A small, partly floppy target poses an awkward chemical problem: a binder has to accommodate exposed charges, grip stretches that offer little but backbone, and pay for the water it strips from polar groups. Here the target is a DUF2849 domain-containing protein from Enhygromyxa salina, and the binder is a nanobody.

Target: MKLWIITGSATESGAPIYLQTNNRWTHKLSAGHPIASEAERQSLLDAAKAQQRKVCDPYWIEVRRAELGHLAPVSLREKIRAEGPTISLVSTPFSSTTPASRPAAASA

Starting nanobody: EVQLVESGGGQVETGGSLRLSCQASGSTFSIETMAWFRQRPGKEREFVATIRIISGDTTYGSSVKGRFTISRDNAKSTVYLQMNSLKPEDTAVYYCYARLIDGWSWGQGTQVTVSS

Here is the predicted structure of the unmutated complex.
């Protein structure tokens, strides 16, 4: 069974966010709202496009239920993107006005 | 990694025009979307414009639609924001943003000041 989640870039930080119910957003894909209907998918995407104060450039991605029932993205790209917490604890002494960028996973 | 450098900011009178540039360097092949955001004094950061690099599709924030135009020069890995009919409310630090295949990047920002 195909499932989807609406995602995009948070307007505040540029980091990935995932749509929950009632126009709320979370940084954790596992807490996002899974969508099983193409009609609902389109309706929620259109609603997300109107939330420019919260999200930039929203789009849908396919997800599946993994082991233990957790939602996981089907594509590797979206799995890597959803694992954003690996860089969220990098402290920079001069990060005052510019949000932190996330380097690519293979940037070593 | 991708580095973004904005330029073209400055002071201009109401009704005037400015063009901002954002040059990307590094692993620029990984860029999916480039965007402009701004932060006005005392306000939250707000979306200004996006361009999806492959399709060329653009979107605009409601407060700038019709006055601002985002465009790209893929050969130079550069995105522009043409700002026309500027108003004092457009005074802000403008930030370039890139969404990458596996990450994201911000520029350091450029100040735009619109005087009445």
């Amino acid at each position: 069974m195909k499932l989807w989640i609406i995602t995009g870039s948070a307007t505040e930080s540029g980091a990935p966010i995932y749509l929950q119910t009632n126009n709320r957003w979370t940084h954790k894909l596992s807490a996002g709202h899974p969508i099983a209907s193409e009609a609902e998918r389109q309706s929620l995407l259109d609603a997300a496009k109107a939330q420019q104060r919260k999200v930039c450039d929203p789009y849908w991605i396919e997800v599946r239920r993994a082991e233990l029932g957790h939602l996981a993205p089907v594509s590797l790209r979206e799995k890597i993107r959803a694992e954003g917490p690996t860089i969220s604890l990098v402290s920079t002494p001069f990060s005052s006005t510019t949000p932190a960028s996330r380097p690519a996973a293979a940037s070593a | 990694e991708v580095q973004l450098v904005e330029s073209g900011g400055g002071q201009v009178e109401t009704g005037g025009s400015l063009r901002l540039s954002c040059q990307a360097s590094g692993s620029t092949f990984s860029i999916e979307t480039m965007a402009w955001f701004r932060q006005r004094p005392g306000k939250e950061r707000e979306f200004v414009a996006t361009i999806r690099i492959i399709s060329g599709d653009t979107t605009y924030g409601s407060s700038v639609k019709g006055r601002f135009t985002i465009s790209r020069d893929n050969a130079k890995s550069t995105v522009y924001l043409q700002m026309n009919s500027l108003k004092p409310e457009d005074t802000a630090v403008y930030y370039c943003y890139a969404r990458l295949i596996d990450g994201w990047s911000w520029g350091q920002g450029t100040q735009v000041t619109v005087s009445s």

All structures are computer models, and all effects on binding are predicted from them rather than measured. Numbering runs sequentially along each chain, without an antibody scheme. Target residues are always labelled as such; the rest belong to the binder.

## Candidate 1: R52I/R99V/I101R

For binding to the target, R52I/R99V/I101R is predicted to be very harmful. In the starting design, R52 in CDR2 and R99 in CDR3 both form salt bridges with target D57, while I101 rests against target R77. The variant cannot be placed reliably. Taking away the aspartate's positive partners and putting an arginine beside another arginine are both plausible causes, but this candidate cannot separate them.

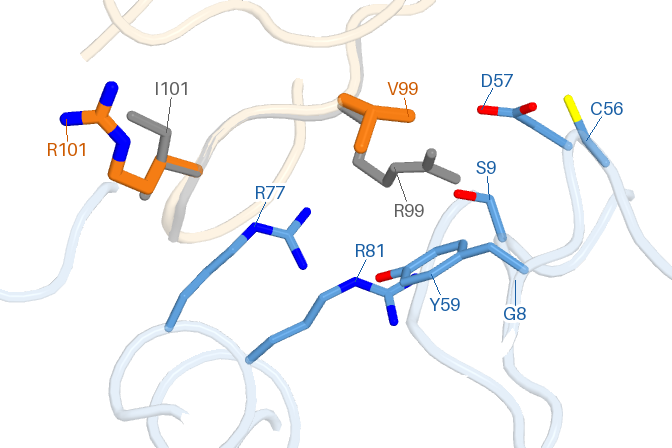
R99V and I101R laid onto the earlier pose near target D57, R77 and R81, with old side chains gray, new ones orange and target residues blue. Here and below, any dashes link polar atoms that lie close in one sampled model; the text counts only contacts that most of the models share.

## Candidate 2: Y97F

Predicted binding improves after Y97F. This CDR3 tyrosine lies against target S9 and G14 and hydrogen bonds to both. Phenylalanine keeps the packing without those bonds, and framework E44 gains a salt bridge to target R53. The ring seems to be what counts, perhaps because the hydroxyl's bonds do not repay the cost of removing its water. Y97F is carried forward.

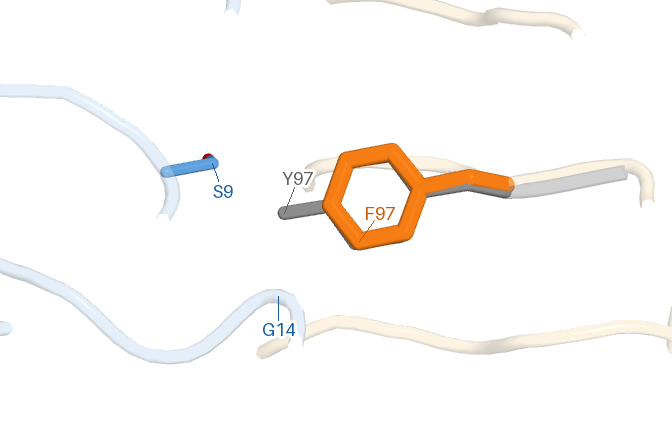
Y97F beside target S9 and G14.

## Candidate 3: D102Q

The binder bearing D102Q is expected to hold the target about as well as the best design so far. D102 in CDR3 only grazes target I80, R102 and A104. Glutamine settles against target I80, but framework Y95 loses contact with target T98. The gain and loss may cancel, and the aspartate stays for now.

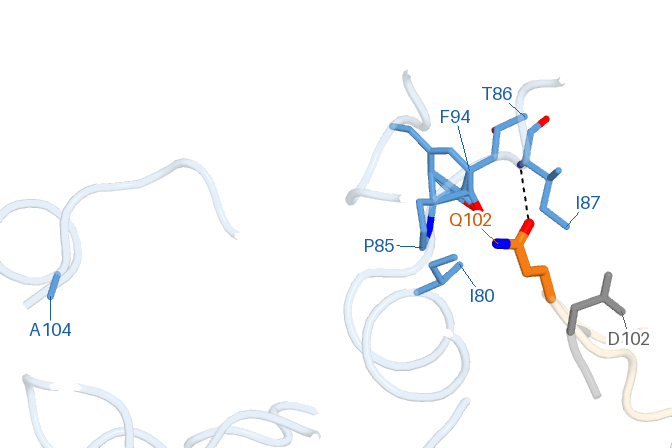
D102Q with nearby target residues, including I80 and A104.

## Candidate 4: R99N/D102Y/S105T

For R99N/D102Y/S105T, the computed verdict is strongly detrimental. No dependable complex emerges. Of these CDR3 residues, D102 and S105 are only marginally involved, whereas R99 pairs with target D57 and lies against target Y59. Asparagine is shorter and uncharged, which makes it the main suspect, though the effects are not isolated.

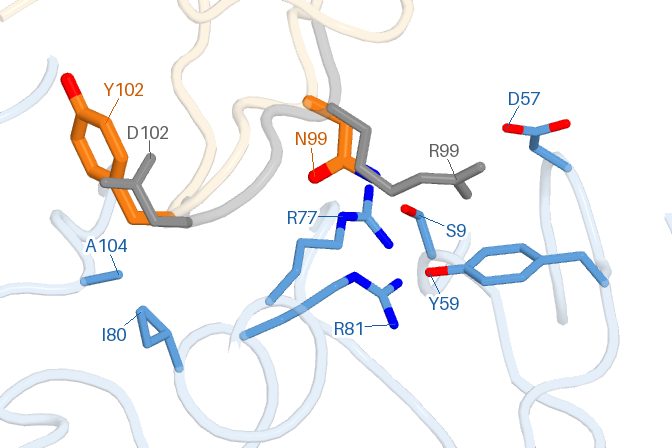
R99N and D102Y among target D57, Y59, R77, I80 and R81.

## Candidate 5: T50S/L100F/D102Y

Under T50S/L100F/D102Y, modelled binding is improved. Position 50 in CDR2 skims target C56 before and after, and position 100 in CDR3 has no consistent partner with either side chain. The clearest gain is Y102 lying against target I80, a sensible match of ring and aliphatic surface. Meanwhile R45, Y95 and W104 give up contacts with target P99, T98 and A100, respectively. No single substitution can take the credit, and all three are carried forward.

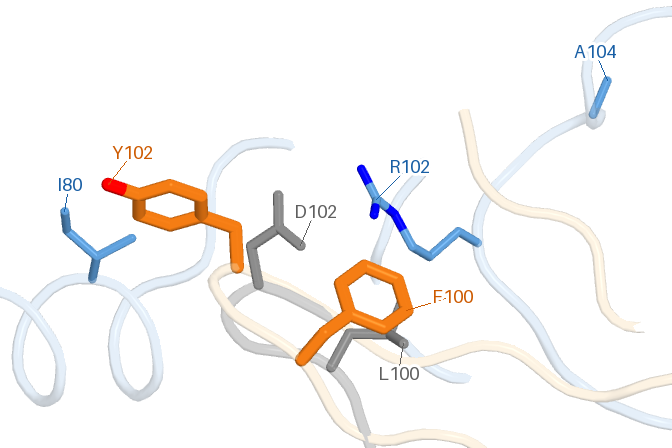
D102Y and L100F near target I80, R102 and A104.

## Candidate 6: I101F

As far as predicted binding goes, I101F is inconsequential. Isoleucine here only brushes target R77. Phenylalanine lies against that arginine and adds a hydrogen bond through its own backbone, but the binder also shifts position. The extra contact brings no evident net benefit, so I101 remains.

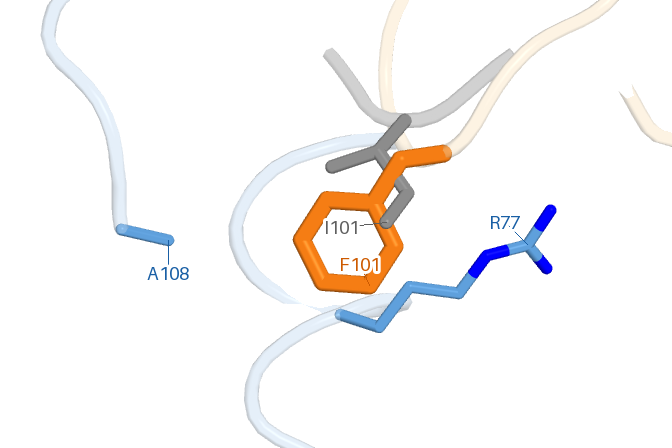
I101F with target R77 and A108.

## Candidate 7: G103S

After G103S, computed binding deteriorates sharply. This CDR3 glycine has no regular contact with the target, and serine adds hydrogen bonds to the backbone of target R102 and P103. However, the binder moves: Y102 now meets target R77, R52 stops packing against target D57, and R99 loses its hydrogen bonds to target S9 and the D57 backbone. Glycine probably permits a loop shape or close approach that serine disturbs, so new local bonds come at the expense of the wider fit.

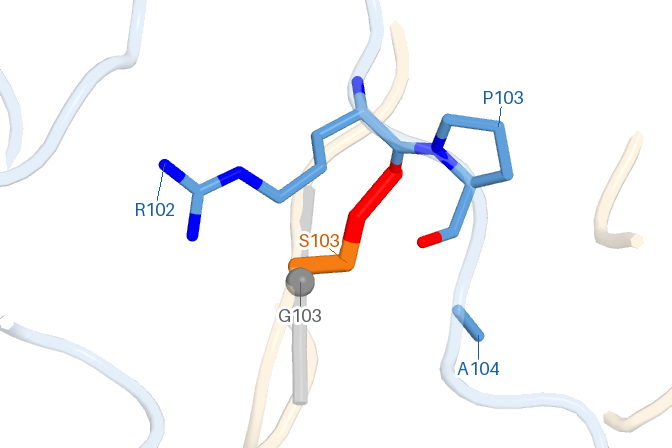
G103S beside target R102, P103 and A104.

## Candidate 8: T33I/F97Y/R99Y

With T33I/F97Y/R99Y, the binder is predicted to stick far worse than the best design so far. The model finds no convincing arrangement. T33 in CDR1 normally hydrogen bonds to target D57, and isoleucine cannot do so. Y97 was compatible with the starting complex, so it is unlikely to explain the collapse alone. Once again, the salt bridge from R99 to target D57 is among the things removed.

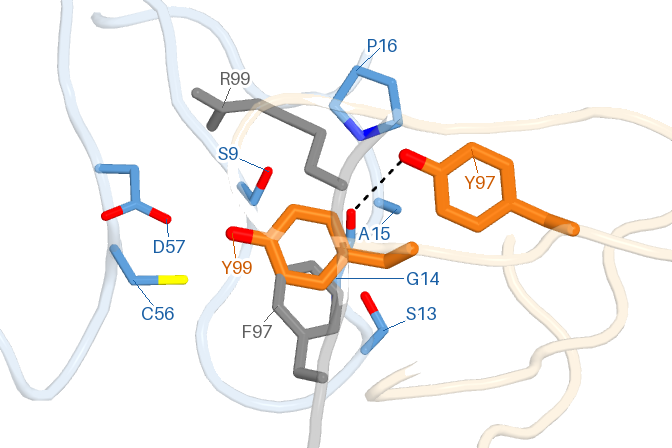
R99Y and F97Y near target S9, G14, C56 and D57.

## Candidate 9: T33A

The modelled verdict on T33A is detrimental. Threonine both touches and hydrogen bonds to target D57, while alanine hardly reaches it. R99 also loses its packing against target D57 and its hydrogen bond to target S9. Alanine removes bulk and a hydroxyl together, so either could explain the result.

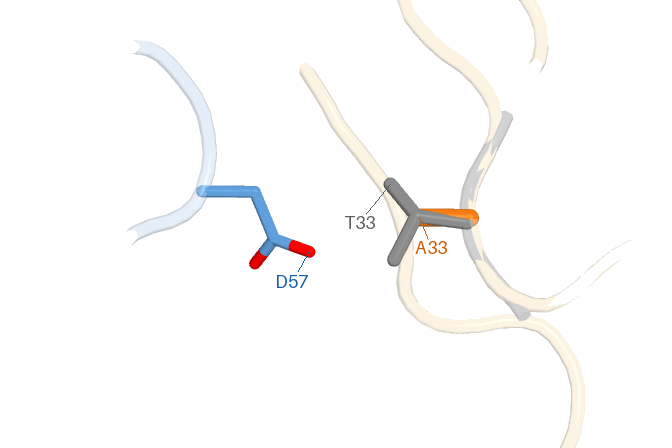
T33A next to target D57.

## Candidate 10: T33L

Binding under T33L is predicted to improve. Leucine keeps the packing against target D57 without the hydrogen bond. R52 and R99 lose backbone hydrogen bonds to target P58 and D57, respectively, but R45 regains target P99, and W104 gains hydrogen bonds to the backbone of target A100 and R102. Read alongside alanine, this suggests that filling the space at position 33 matters more than supplying a hydroxyl. T33L joins the best design so far.

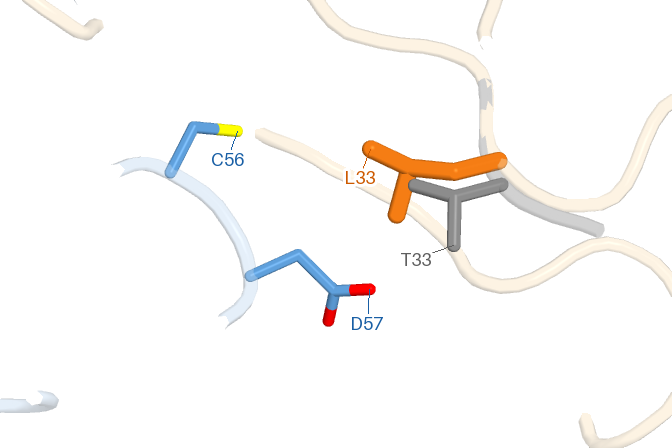
T33L next to target C56 and D57.

## Candidate 11: R52Y

R52Y comes out as harmful to predicted binding. Tyrosine still touches target D57, but offers a neutral hydrogen bond in place of the salt bridge. The binder shifts, breaking the pairing of E44 with target R53, the contact of R45 with target P99 and the bond from W104 to target A100. The charge pair probably helps set the orientation of the whole nanobody.

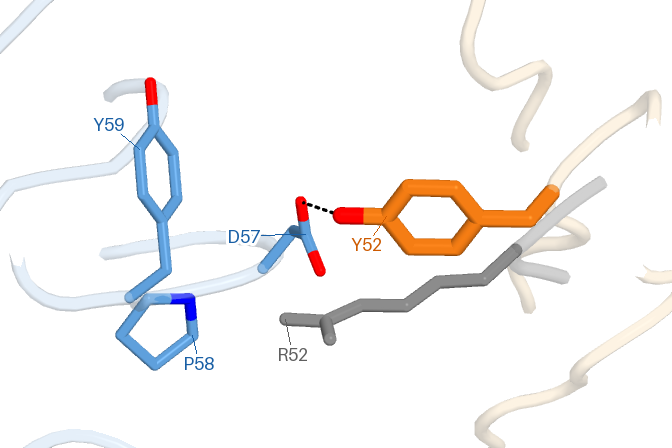
R52Y with target D57, P58 and Y59.

## Candidate 12: R99V

Following R99V, expected binding falls steeply. Arginine hydrogen bonds to target S9 and forms a salt bridge with target D57. Valine can do neither, and no trustworthy complex is found. This isolates a substitution from candidate 1 and shows that it is enough to cause a predicted collapse. R99 sits near the like charges of target R77 and R81, yet its interactions appear to outweigh any repulsion.

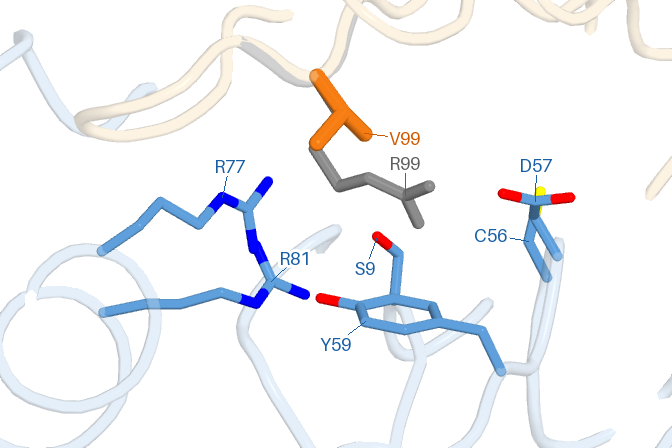
R99V laid onto the earlier pose, among target S9, D57, Y59, R77 and R81.

## Candidate 13: I101D

The I101D binder is modelled as sticking about as well as the best design so far. An acid near target R77 might be expected to form a salt bridge, but this one makes only glancing contact. The backbone hydrogen bond that I101 now makes to that arginine disappears, as does the one from framework Q108 to target T98. With phenylalanine also neutral, position 101 looks tolerant, and isoleucine is kept.

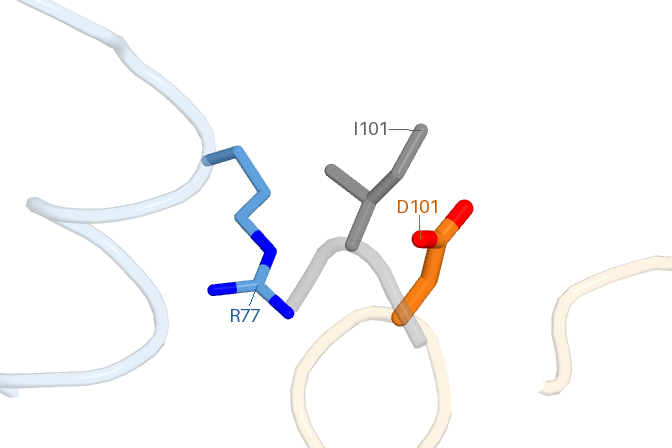
I101D beside target R77.

## Candidate 14: R52K/R99L/W104V

The prediction for R52K/R99L/W104V is severely detrimental. The variant has no credible placement on the target. Lysine preserves the charge at position 52, but leucine removes it at 99, and valine replaces a CDR3 tryptophan that spreads across target G14, A15, P16 and R102. Losing R99 could account for this alone, so little can be concluded about the other substitutions.

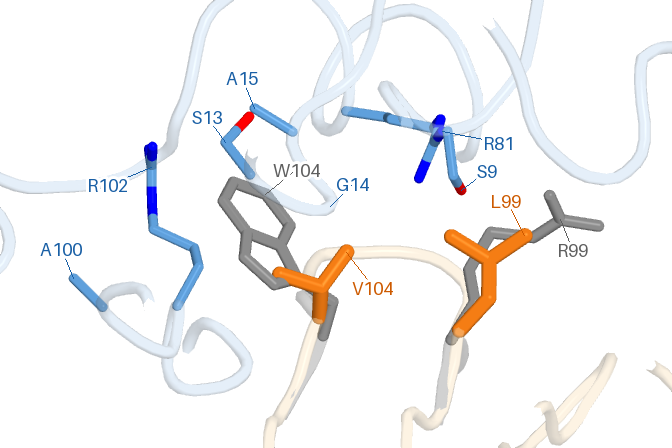
W104V and R99L laid onto the earlier pose, near target S9, G14, A15 and R102.

## Candidate 15: A35I/F97Q/S105Y

Under A35I/F97Q/S105Y, computed binding is badly impaired. No reliable complex forms, even with both arginines facing target D57 retained. A35 in CDR1 and S105 only skim target C56 and S101, respectively, so larger side chains may crowd those spots. Glutamine also removes the ring that covers target S9 and G14. The contacts do not reveal which is responsible.

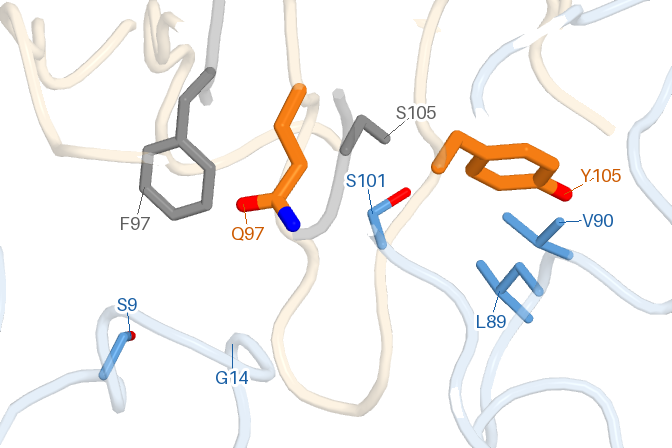
F97Q and S105Y near target S9, G14 and S101.

## Candidate 16: W104E

For binding, W104E is predicted to be harmful. Glutamate gains a salt bridge to target R102 and still touches target G14, but loses the tryptophan's contact with target A15 and P16 and its hydrogen bonds to the target backbone. The binder shifts, pulling framework W106 off target G14 and P99, and R45 off target P99. A charge pair seems a poor replacement for a broad ring that ties these loops together.

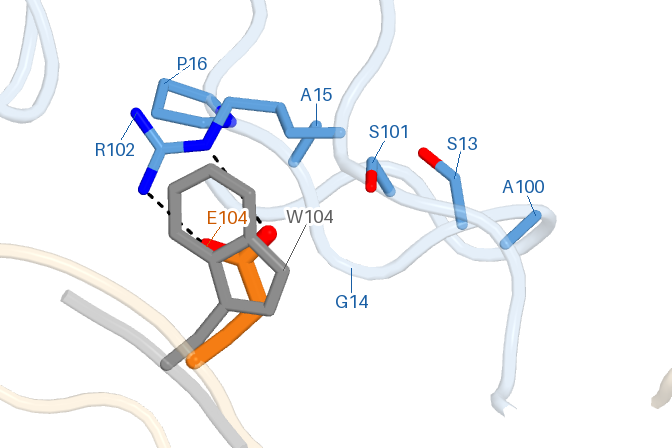
W104E with target G14, A15, P16 and R102.

## What this target wants

The best design overall is candidate 10, which carries T33L/T50S/Y97F/L100F/D102Y. It is predicted to bind far better than the starting nanobody, with a confidently modelled interface.

Final nanobody: EVQLVESGGGQVETGGSLRLSCQASGSTFSIELMAWFRQRPGKEREFVASIRIISGDTTYGSSVKGRFTISRDNAKSTVYLQMNSLKPEDTAVYYCFARFIYGWSWGQGTQVTVSS

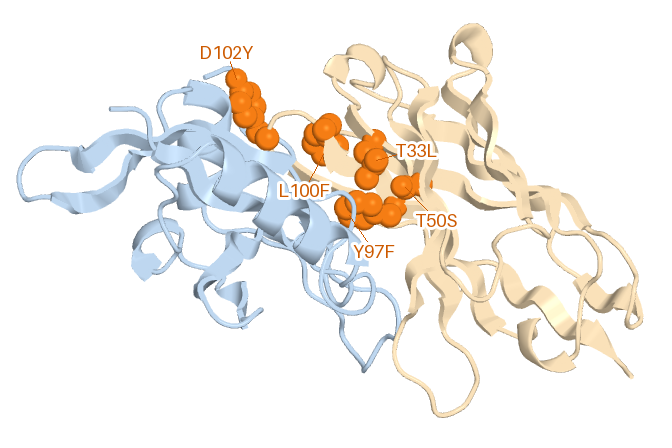
The final complex, with the target pale blue, the binder pale orange and side chains that differ from the start as orange spheres.

Around target D57, the predictions favor arginine at binder positions 99 and 52, with leucine at 33 filling the neighbouring space. R99 looks especially important, since every candidate that replaces it fares far worse.

Against the small residues and exposed backbone of the target's loops, they favor aromatic surfaces: phenylalanine at 97 over target S9 and G14, and tryptophan at 104 across target G14 to P16 and R102. In the final model, F100 also meets target P103 and A104, and Y102 meets target I80, although neither is tested alone. W106 and the salt bridges from E32 to target R77 and E44 to target R53 support the interface, but are never varied.

Position 101 appears to leave room for choice. The predictions argue against removing either arginine at target D57, shrinking position 33, or giving up G103 or W104 to gain a local hydrogen bond or salt bridge.